The target is a bacterial DUF4258 domain-containing protein.

Target sequence: MIKPDENLVPDWDEDNISHIAKHGLTPEQVEEVYYSEGPFPILAVKEKKKYIKSAEYRYRLWGTHASGTCIEVIVASYPHYGVWRCVTAFPMSNTTQKAYFKRVRK

Starting nanobody, numbered sequentially along the chain: QVQLQESGGGLVQPGGSLRLSCAASGRTSDTKSVSWFRQAPGKEREFVATANLILGRTFYADSVQGRFTVSRDNAKNTVYLQMNSLKPEDTAVYYCAIRLRGDGPPESDYWGQGTQVTVSS

Computed backbone of the complex, before any changes:
Amino acid sequence: MIKPDENLVPDWDEDNISHIAKHGLTPEQVEEVYYSEGPFPILAVKEKKKYIKSAEYRYRLWGTHASGTCIEVIVASYPHYGVWRCVTAFPMSNTTQKAYFKRVRK
Amino acid sequence: QVQLQESGGGLVQPGGSLRLSCAASGRTSDTKSVSWFRQAPGKEREFVATANLILGRTFYADSVQGRFTVSRDNAKNTVYLQMNSLKPEDTAVYYCAIRLRGDGPPESDYWGQGTQVTVSS
Repeated sequence: MIKPDENLVPDWDEDNISHIAKHGLTPEQVEEVYYSEGPFPILAVKEKKKYIKSAEYRYRLWGTHASGTCIEVIVASYPHYGVWRCVTAFPMSNTTQKAYFKRVRK
Repeated sequence: QVQLQESGGGLVQPGGSLRLSCAASGRTSDTKSVSWFRQAPGKEREFVATANLILGRTFYADSVQGRFTVSRDNAKNTVYLQMNSLKPEDTAVYYCAIRLRGDGPPESDYWGQGTQVTVSS
């Protein structure tokens, strides 16, 4: 099971803040998922293609924020530069939530 | 273009304190964050701390949490790293970096030349 690098810090600006706000989410809620602060374990699921820029890779992160809402975060990770970027985040679909709990309650 | 100059490094005993400065000049209006990194000889550069100017929040590596503090003086366009309770493992060249607004990769960040911090008894 892949785990996000807890030593990376989030890269927030007006673009990704406003994007997740369309889904009712705040930077703090996304961070609570990334750093595993919710009541259920996080899962790093399915990576997107590695970009030719050497420091970036992407993955889907499933988890819960501190109040327990299940969200999916698309993470662009730049470990060489010490940061991760929330590309987007949104509440899990019913199907995704079912798959998530099937895996974390094992 | 942005120019960064670190200062305030030096030799200090374990348990001591130093304050590093990162003075920025040039086109700084698009800055979203200012970060501190460090690199010890033979090691990879590692993240130390960041100030996100969009959210007004600070973030720290676990190894320095509670000992280091980032602050900013907007009037002087200067960011500080207050380092307390210094340990020999904090010995490194410290760099500041500025990341500009946008979705671009961190490779577009501006970096200073570095300032040496040595913690030795």

Every structure and outcome here is a computed prediction, and none has been checked by experiment.

In the first step, p.Lys32Tyr with p.Leu55Met is predicted to weaken binding. The binder's Lys32, in CDR1, forms salt bridges with the target's Asp11 and Asp13, while Leu55, in CDR2, rests against Trp12, Ile17 and Pro27. The variant has no reliable placement, so the two effects cannot be separated. The starting design remains the incumbent, the best so far.

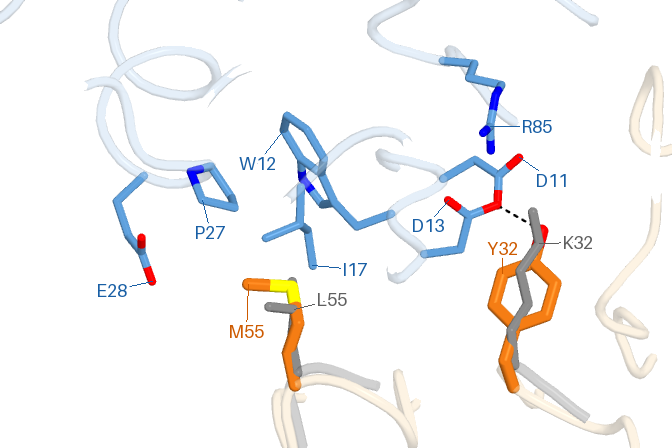
Substitutions p.Lys32Tyr and p.Leu55Met near target Asp11, Trp12 and Asp13, with old side chains gray, new ones orange and target residues blue. Each close-up shows one of several predicted models, with close polar atoms joined by dashes; a bond that most other predictions lack is treated as absent in the text.

With p.Ile54Leu, p.Phe59Leu, p.Arg99Tyr and p.Glu107Phe, the binder is expected to bind more loosely. In CDR3, Tyr99 trades a salt bridge to target Asp11 for a hydrogen bond and packs against Tyr81 and Val83, while Phe107 adds contact with Tyr78. In CDR2, Leu54 loses the target's Glu14, and Leu59 swaps Pro10 for Asn7. The binder shifts and Lys32's salt bridges break, so the extra packing may not repay the lost charge pairing.

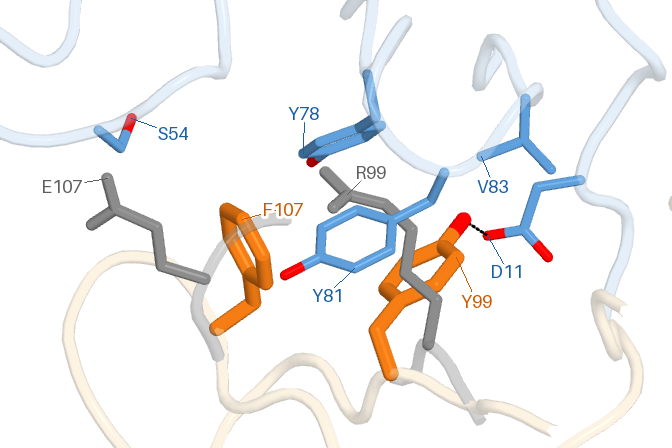
Substitutions p.Arg99Tyr and p.Glu107Phe near target Asp11, Tyr78 and Tyr81, with the old binder laid onto the new pose.

Judged against the incumbent, the p.Ile54Arg and p.Arg57Lys variant's predicted hold is far looser. Ile54 lies against the target's Asp13 and Glu14, and Arg57 pairs with its helical Glu28 and Glu31. Both new residues look suited to acidic neighbors, but no trustworthy pose emerges to explain the result.

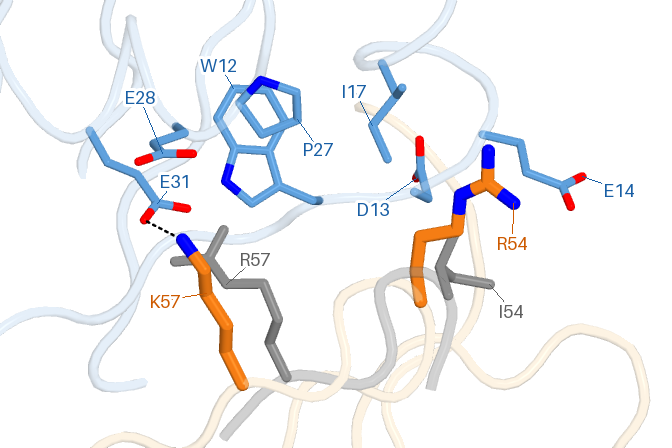
Substitutions p.Ile54Arg and p.Arg57Lys near target Asp13, Glu14, Glu28 and Glu31.

Together, p.Ile54Pro, p.Phe59Leu, p.Arg101Phe and p.Gly102Asp sharply weaken predicted binding. Phenylalanine cannot keep Arg101's salt bridge to target Glu14, and Asp102 puts a negative charge where the CDR3 backbone hydrogen-bonds to target Asp13. Proline also constrains CDR2. Any of these could matter, as the variant's position is unresolved.

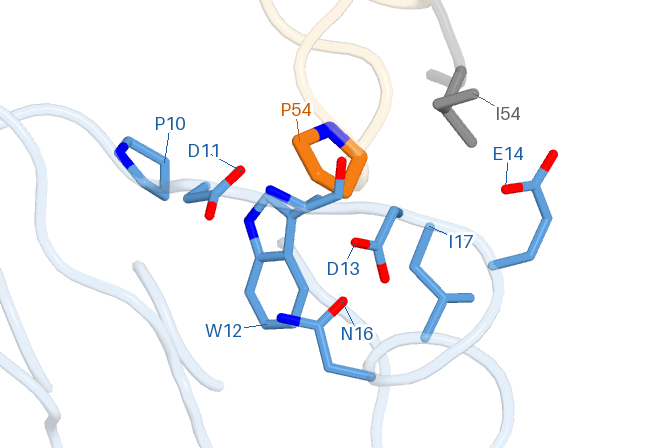
Substitution p.Ile54Pro near target Trp12, Asp13 and Glu14, with the variant laid onto the earlier pose.

Once p.Asn52Gln and p.Arg99Gln are introduced, the modelled binder holds on more loosely. The longer Gln52 moves a CDR2 hydrogen bond from the backbone of target Trp12 to that of Pro10. Neutral Gln99 gives up the Asp11 salt bridge and finds no lasting partner, a plausible cost even though the binder's Ile54 and Arg101 gain packing.

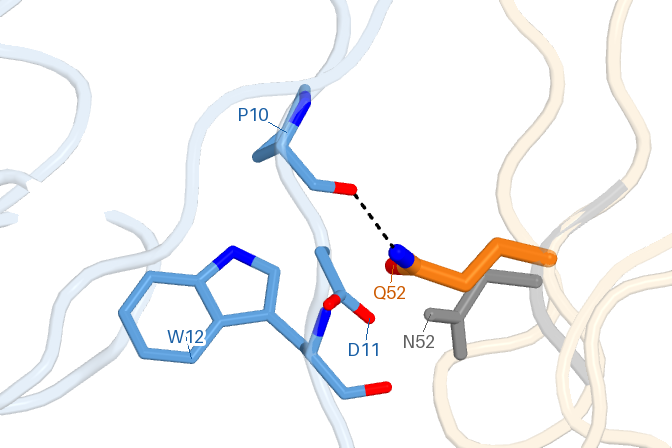
Substitution p.Asn52Gln beside target Pro10, Asp11 and Trp12.

Next to the incumbent, a variant with p.Ile54Asn, p.Pro106Val and p.Glu107His has a much looser computed grip. It makes position 54 polar and alters the CDR3 stretch that lies on the target's Tyr78 and Tyr81. The complex is too uncertain to show which substitution matters.

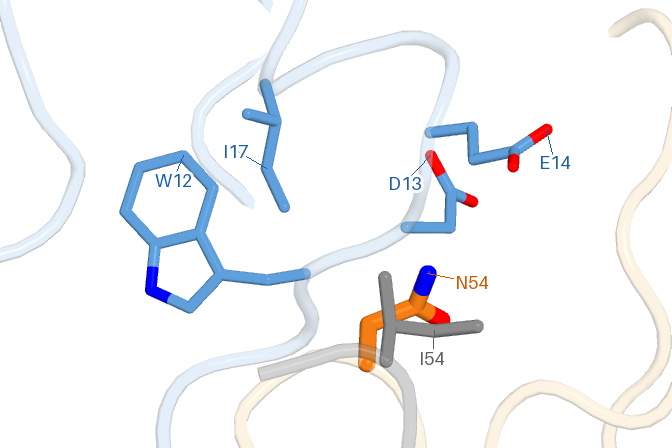
Substitution p.Ile54Asn near target Trp12, Asp13, Glu14 and Ile17.

The combination of p.Ile54Met, p.Arg101Lys and p.Asp103Tyr weakens binding in the prediction. Met54 keeps the packing on target Asp13 and Glu14, and Lys101 keeps the Glu14 salt bridge. The clearest change is in CDR3, where Asp103 paired with target Arg85 and Tyr103 makes no steady contact. That pairing may have been worth the nearby repulsion from Asp13 and Asp15.

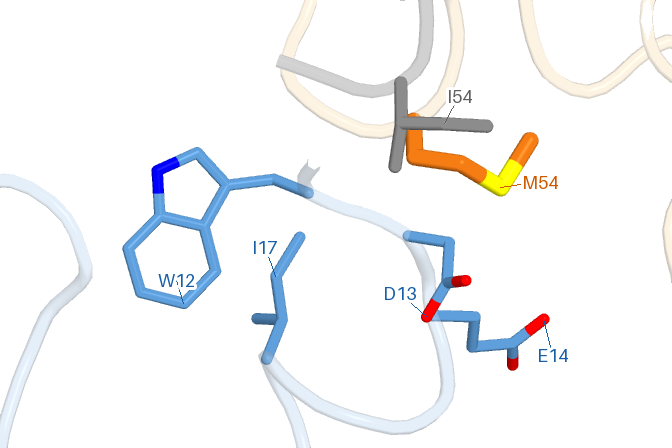
Substitution p.Ile54Met near target Asp13, Glu14 and Ile17.

Given p.Leu55Phe and p.Glu107Leu, the binder is predicted to bind far more loosely. A rigid ring may fit poorly where Leu55 meets the target's Trp12, Ile17 and Pro27, but the residue against its Tyr81 changes too, and no dependable pose settles the question.

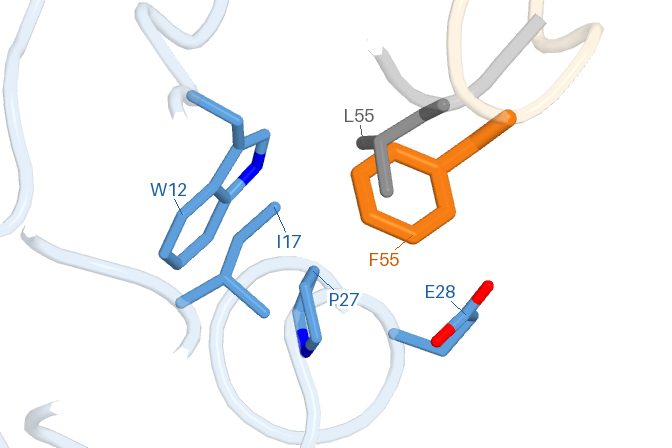
Substitution p.Leu55Phe near target Trp12, Ile17 and Pro27.

Compared with the incumbent, the variant carrying p.Ile54Leu, p.Leu55Phe, p.Arg101Tyr and p.Pro105Lys has a far looser predicted hold. It repeats Phe55, removes the charge that pairs with target Glu14, and replaces a CDR3 proline that only grazes Tyr78. Its placement is unclear, leaving the cause open.

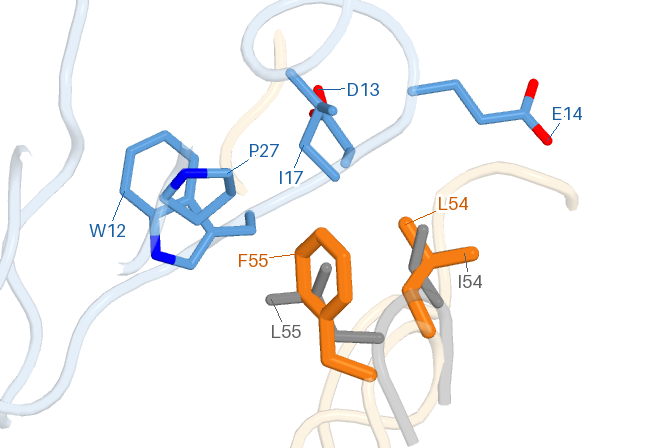
Substitutions p.Leu55Phe and p.Ile54Leu near target Trp12, Glu14, Ile17 and Pro27.

The pair p.Thr50His and p.Asp109Met improves predicted binding. In CDR2, Thr50 only brushes the target's Val9, whereas the larger His50 packs against it. In CDR3, Asp109 has no regular partner, but Met109 lays its nonpolar chain on target Tyr81. The binder's Pro105 also settles onto Tyr78. Filling these underused positions seems to outweigh the loss of salt bridges from Lys32 to Asp11 and Arg57 to Glu28. This variant becomes the incumbent.

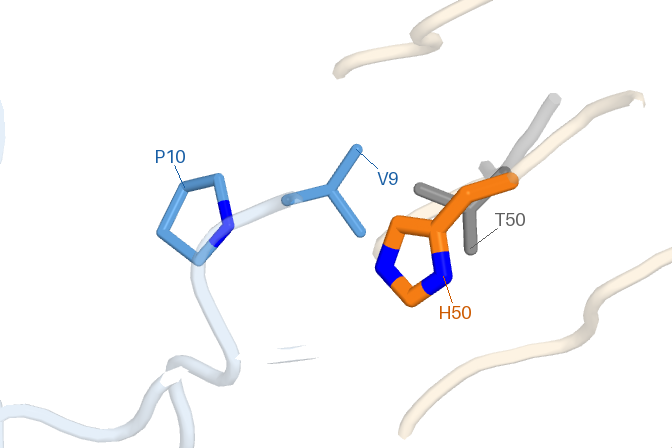
Substitution p.Thr50His beside target Val9 and Pro10.

With p.Phe59Tyr and p.Arg101Gln, the binder is expected to bind about as before. Tyr59 keeps the ring against target Val9 and Pro10 and adds a hydrogen bond to Glu31, without an evident net gain. In this incumbent Arg101 merely skims target Asp15, as does Gln101, so little seems at stake there. Neither substitution is kept.

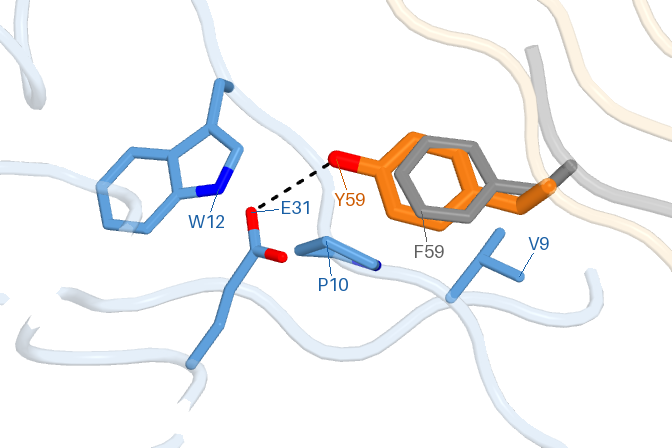
Substitution p.Phe59Tyr near target Val9, Pro10 and Glu31.

Against the incumbent, the modelled hold of a variant with p.Asn52Gln, p.Ile54Thr and p.Phe59Leu is much looser. Gln52 loses the hydrogen bond to target Trp12, the smaller Thr54 hardly reaches Glu14, and Leu59 keeps Pro10 but lets go of Val9. A new hydrogen bond from His50 to the Pro10 backbone apparently cannot offset this thinning of CDR2's contacts.

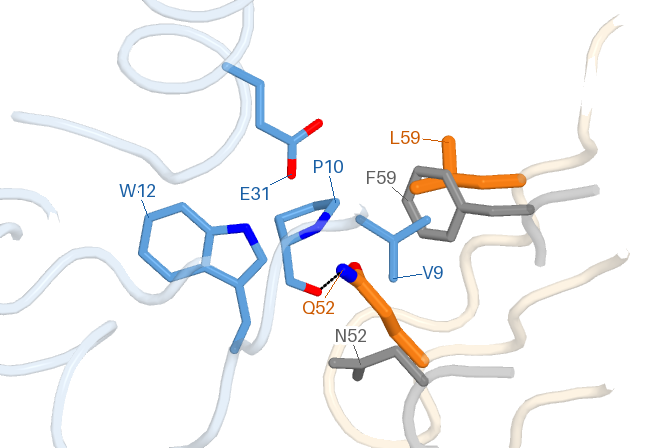
Substitutions p.Phe59Leu and p.Asn52Gln near target Val9, Pro10 and Trp12.

Combining p.Arg57Met, p.Phe59Ser and p.Arg99Ser greatly weakens computed binding. Met57 touches target Glu28 but cannot replace the salt bridge to Glu31. Neither short serine keeps a contact, so the packing on Val9 and Pro10 goes, along with Arg99's bridges to Asp11 and Asp13. Stripping two positive charges from opposite an acidic surface probably contributes.

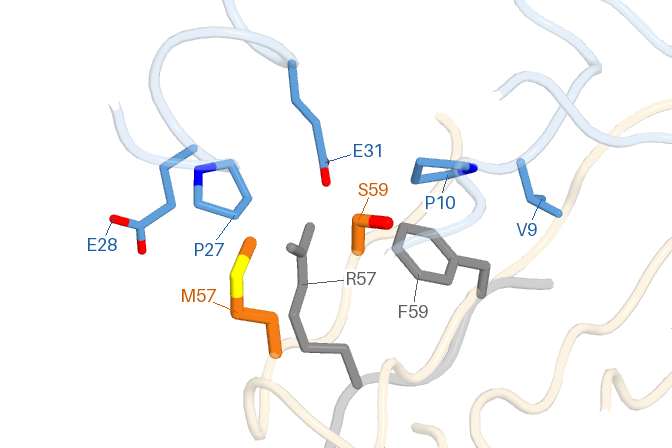
Substitutions p.Arg57Met and p.Phe59Ser near target Val9, Pro10, Glu28 and Glu31.

Once p.Arg57Leu and p.Glu107Gly are in place, the binder is predicted to bind much more loosely. Leucine again removes the charge facing target Glu31, and glycine deletes the side chain that in this incumbent hydrogen-bonds to the target's Ser54. Both are plausible costs, though the variant cannot be placed with confidence.

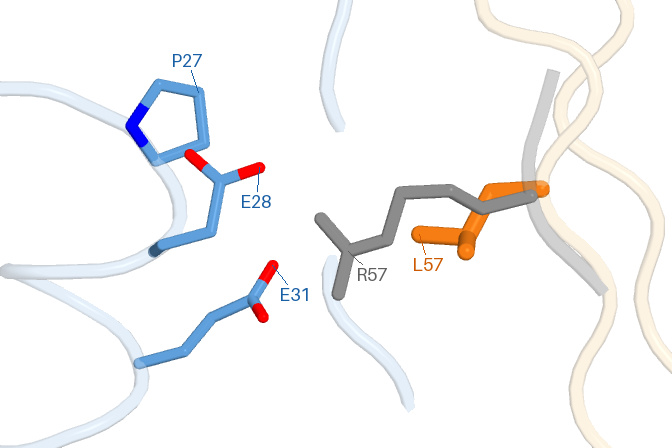
Substitution p.Arg57Leu near target Pro27, Glu28 and Glu31, with the variant laid onto the earlier pose.

Judged against the incumbent, the variant with p.Lys32Ile, p.Ser35Met, p.Asn52Asp and p.Pro106Arg has a firmer predicted hold. In CDR1, Met35 reaches target Val9, where serine made no steady contact. The framework joins in, with Phe37 on Val9 and Phe47 bonding through its backbone to Asn7, although Phe59 leaves Val9. Arg106 keeps target Tyr81 and exchanges Tyr78 for Ser54.

There are losses too: Ile32 stays on target Asp13 but gives up lysine's current salt bridge to Glu14, and Asp52 drops the Trp12 hydrogen bond. Closer packing around Val9 may tip the balance, though no substitution is tested alone. All four pass into the new incumbent.

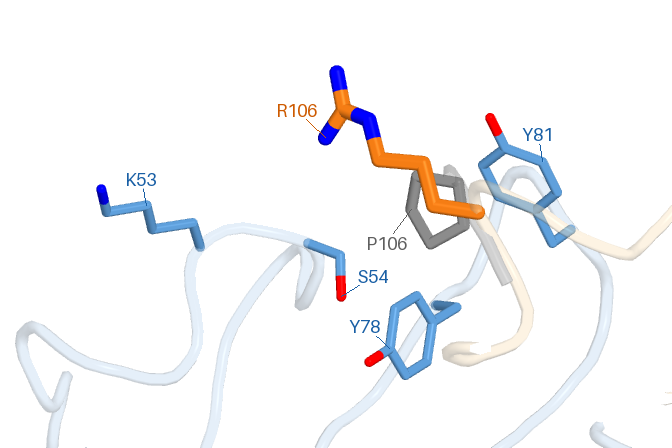
Substitution p.Pro106Arg near target Ser54, Tyr78 and Tyr81.

The set p.Asp52Ser, p.Leu55Asp, p.Arg106Lys and p.Glu107Ile severely weakens predicted binding. Ile107 packs on the target's Tyr78 and Tyr81, but Ser52, Asp55 and Lys106 make no stable contacts. The binder shifts, pulling Met35 and Phe37 off Val9. Asp55 is a likely culprit, since it abandons Trp12, Ile17 and Pro27 and brings negative charge toward the target's Glu28 and Glu31.

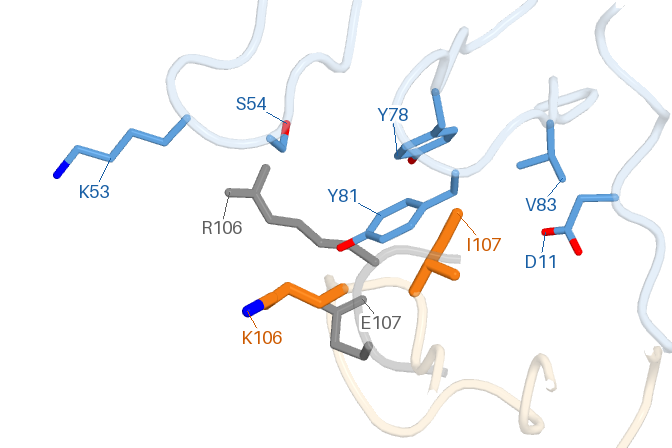
Substitutions p.Arg106Lys and p.Glu107Ile near target Ser54, Tyr78 and Tyr81.

With p.Leu55Arg, p.Arg57Lys and p.Arg106Lys, the binder is expected to bind more tightly. Arg55 loses target Ile17, but its long chain still lies on Trp12 and Pro27 while its charged tip pairs with Glu28 and Glu31. Lys57 keeps only the Glu28 bridge. Lys106 packs against target Tyr78 and Tyr81 and forms a salt bridge with Glu56. Combining packing with charge pairing probably explains the gain. Both lysines appeared earlier in losing variants, so their value may depend on their neighbors. This becomes the incumbent.

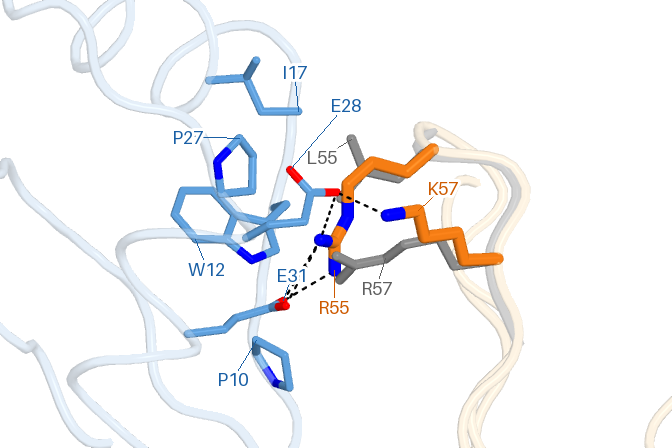
Substitutions p.Leu55Arg and p.Arg57Lys near target Trp12, Pro27, Glu28 and Glu31.

Set beside that incumbent, the variant with p.Ile54Thr, p.Arg101Lys and p.Lys106Phe has a looser computed hold. Thr54 gains contact with target Asp13, and Lys101 preserves the Glu14 salt bridge that Arg101 makes here. Phe106 packs on Tyr78, Tyr81 and Val83 but cannot pair with Glu56. The binder also shifts, taking Met35 and Phe37 off Val9, and these losses may outweigh the new contacts.

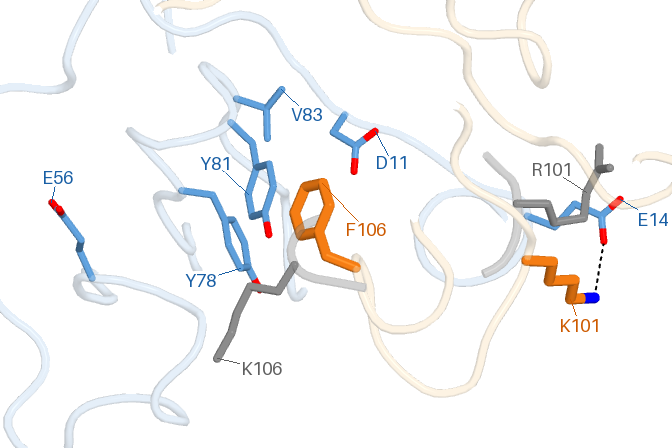
Substitutions p.Lys106Phe and p.Arg101Lys near target Glu14, Glu56, Tyr78 and Tyr81.

The incumbent therefore stands as the best design, with a confidently modelled interface and far better predicted binding than the start. It carries p.Lys32Ile, p.Ser35Met, p.Thr50His, p.Asn52Asp, p.Leu55Arg, p.Arg57Lys, p.Pro106Lys and p.Asp109Met.

Final sequence: QVQLQESGGGLVQPGGSLRLSCAASGRTSDTISVMWFRQAPGKEREFVAHADLIRGKTFYADSVQGRFTVSRDNAKNTVYLQMNSLKPEDTAVYYCAIRLRGDGPKESMYWGQGTQVTVSS

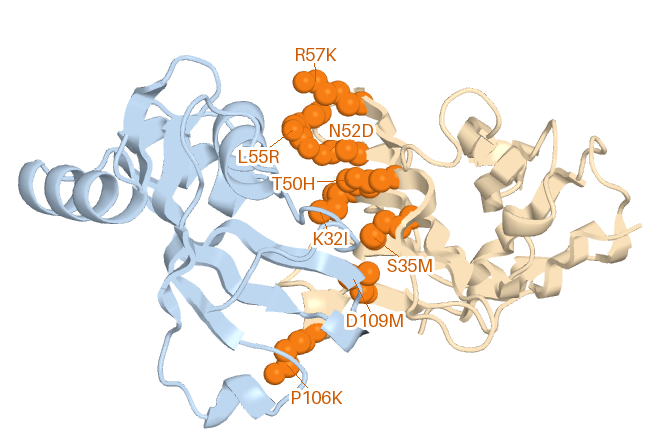
The final complex, with the target pale blue, the binder pale orange and side chains that differ from the start as orange spheres.

For this target, the predictions favor substantial side chains around two nonpolar patches. The target's Val9 is surrounded by the binder's Met35, Phe37, Phe47 and His50, while its Tyr78, Tyr81 and Val83 are covered by Pro105, Lys106, Met109 and Trp111. They also favor long, positive side chains facing the target's acids: Arg55 and Lys57 at Glu28 and Glu31, Arg99 at Asp11 and Asp13, Arg101 at Glu14, and Lys106 at Glu56. Positions 55 and 106 seem best served by residues that both pack and pair charges.

The predictions argue against neutral residues at binder positions 57 and 99, aspartate or phenylalanine at 55, and smaller residues at 59. Every variant that changed Ile54 or Glu107 also fared worse, although neither makes a firm contact in the final model. Because substitutions always came in groups, these preferences are inferences about combinations and leave each residue's own contribution uncertain.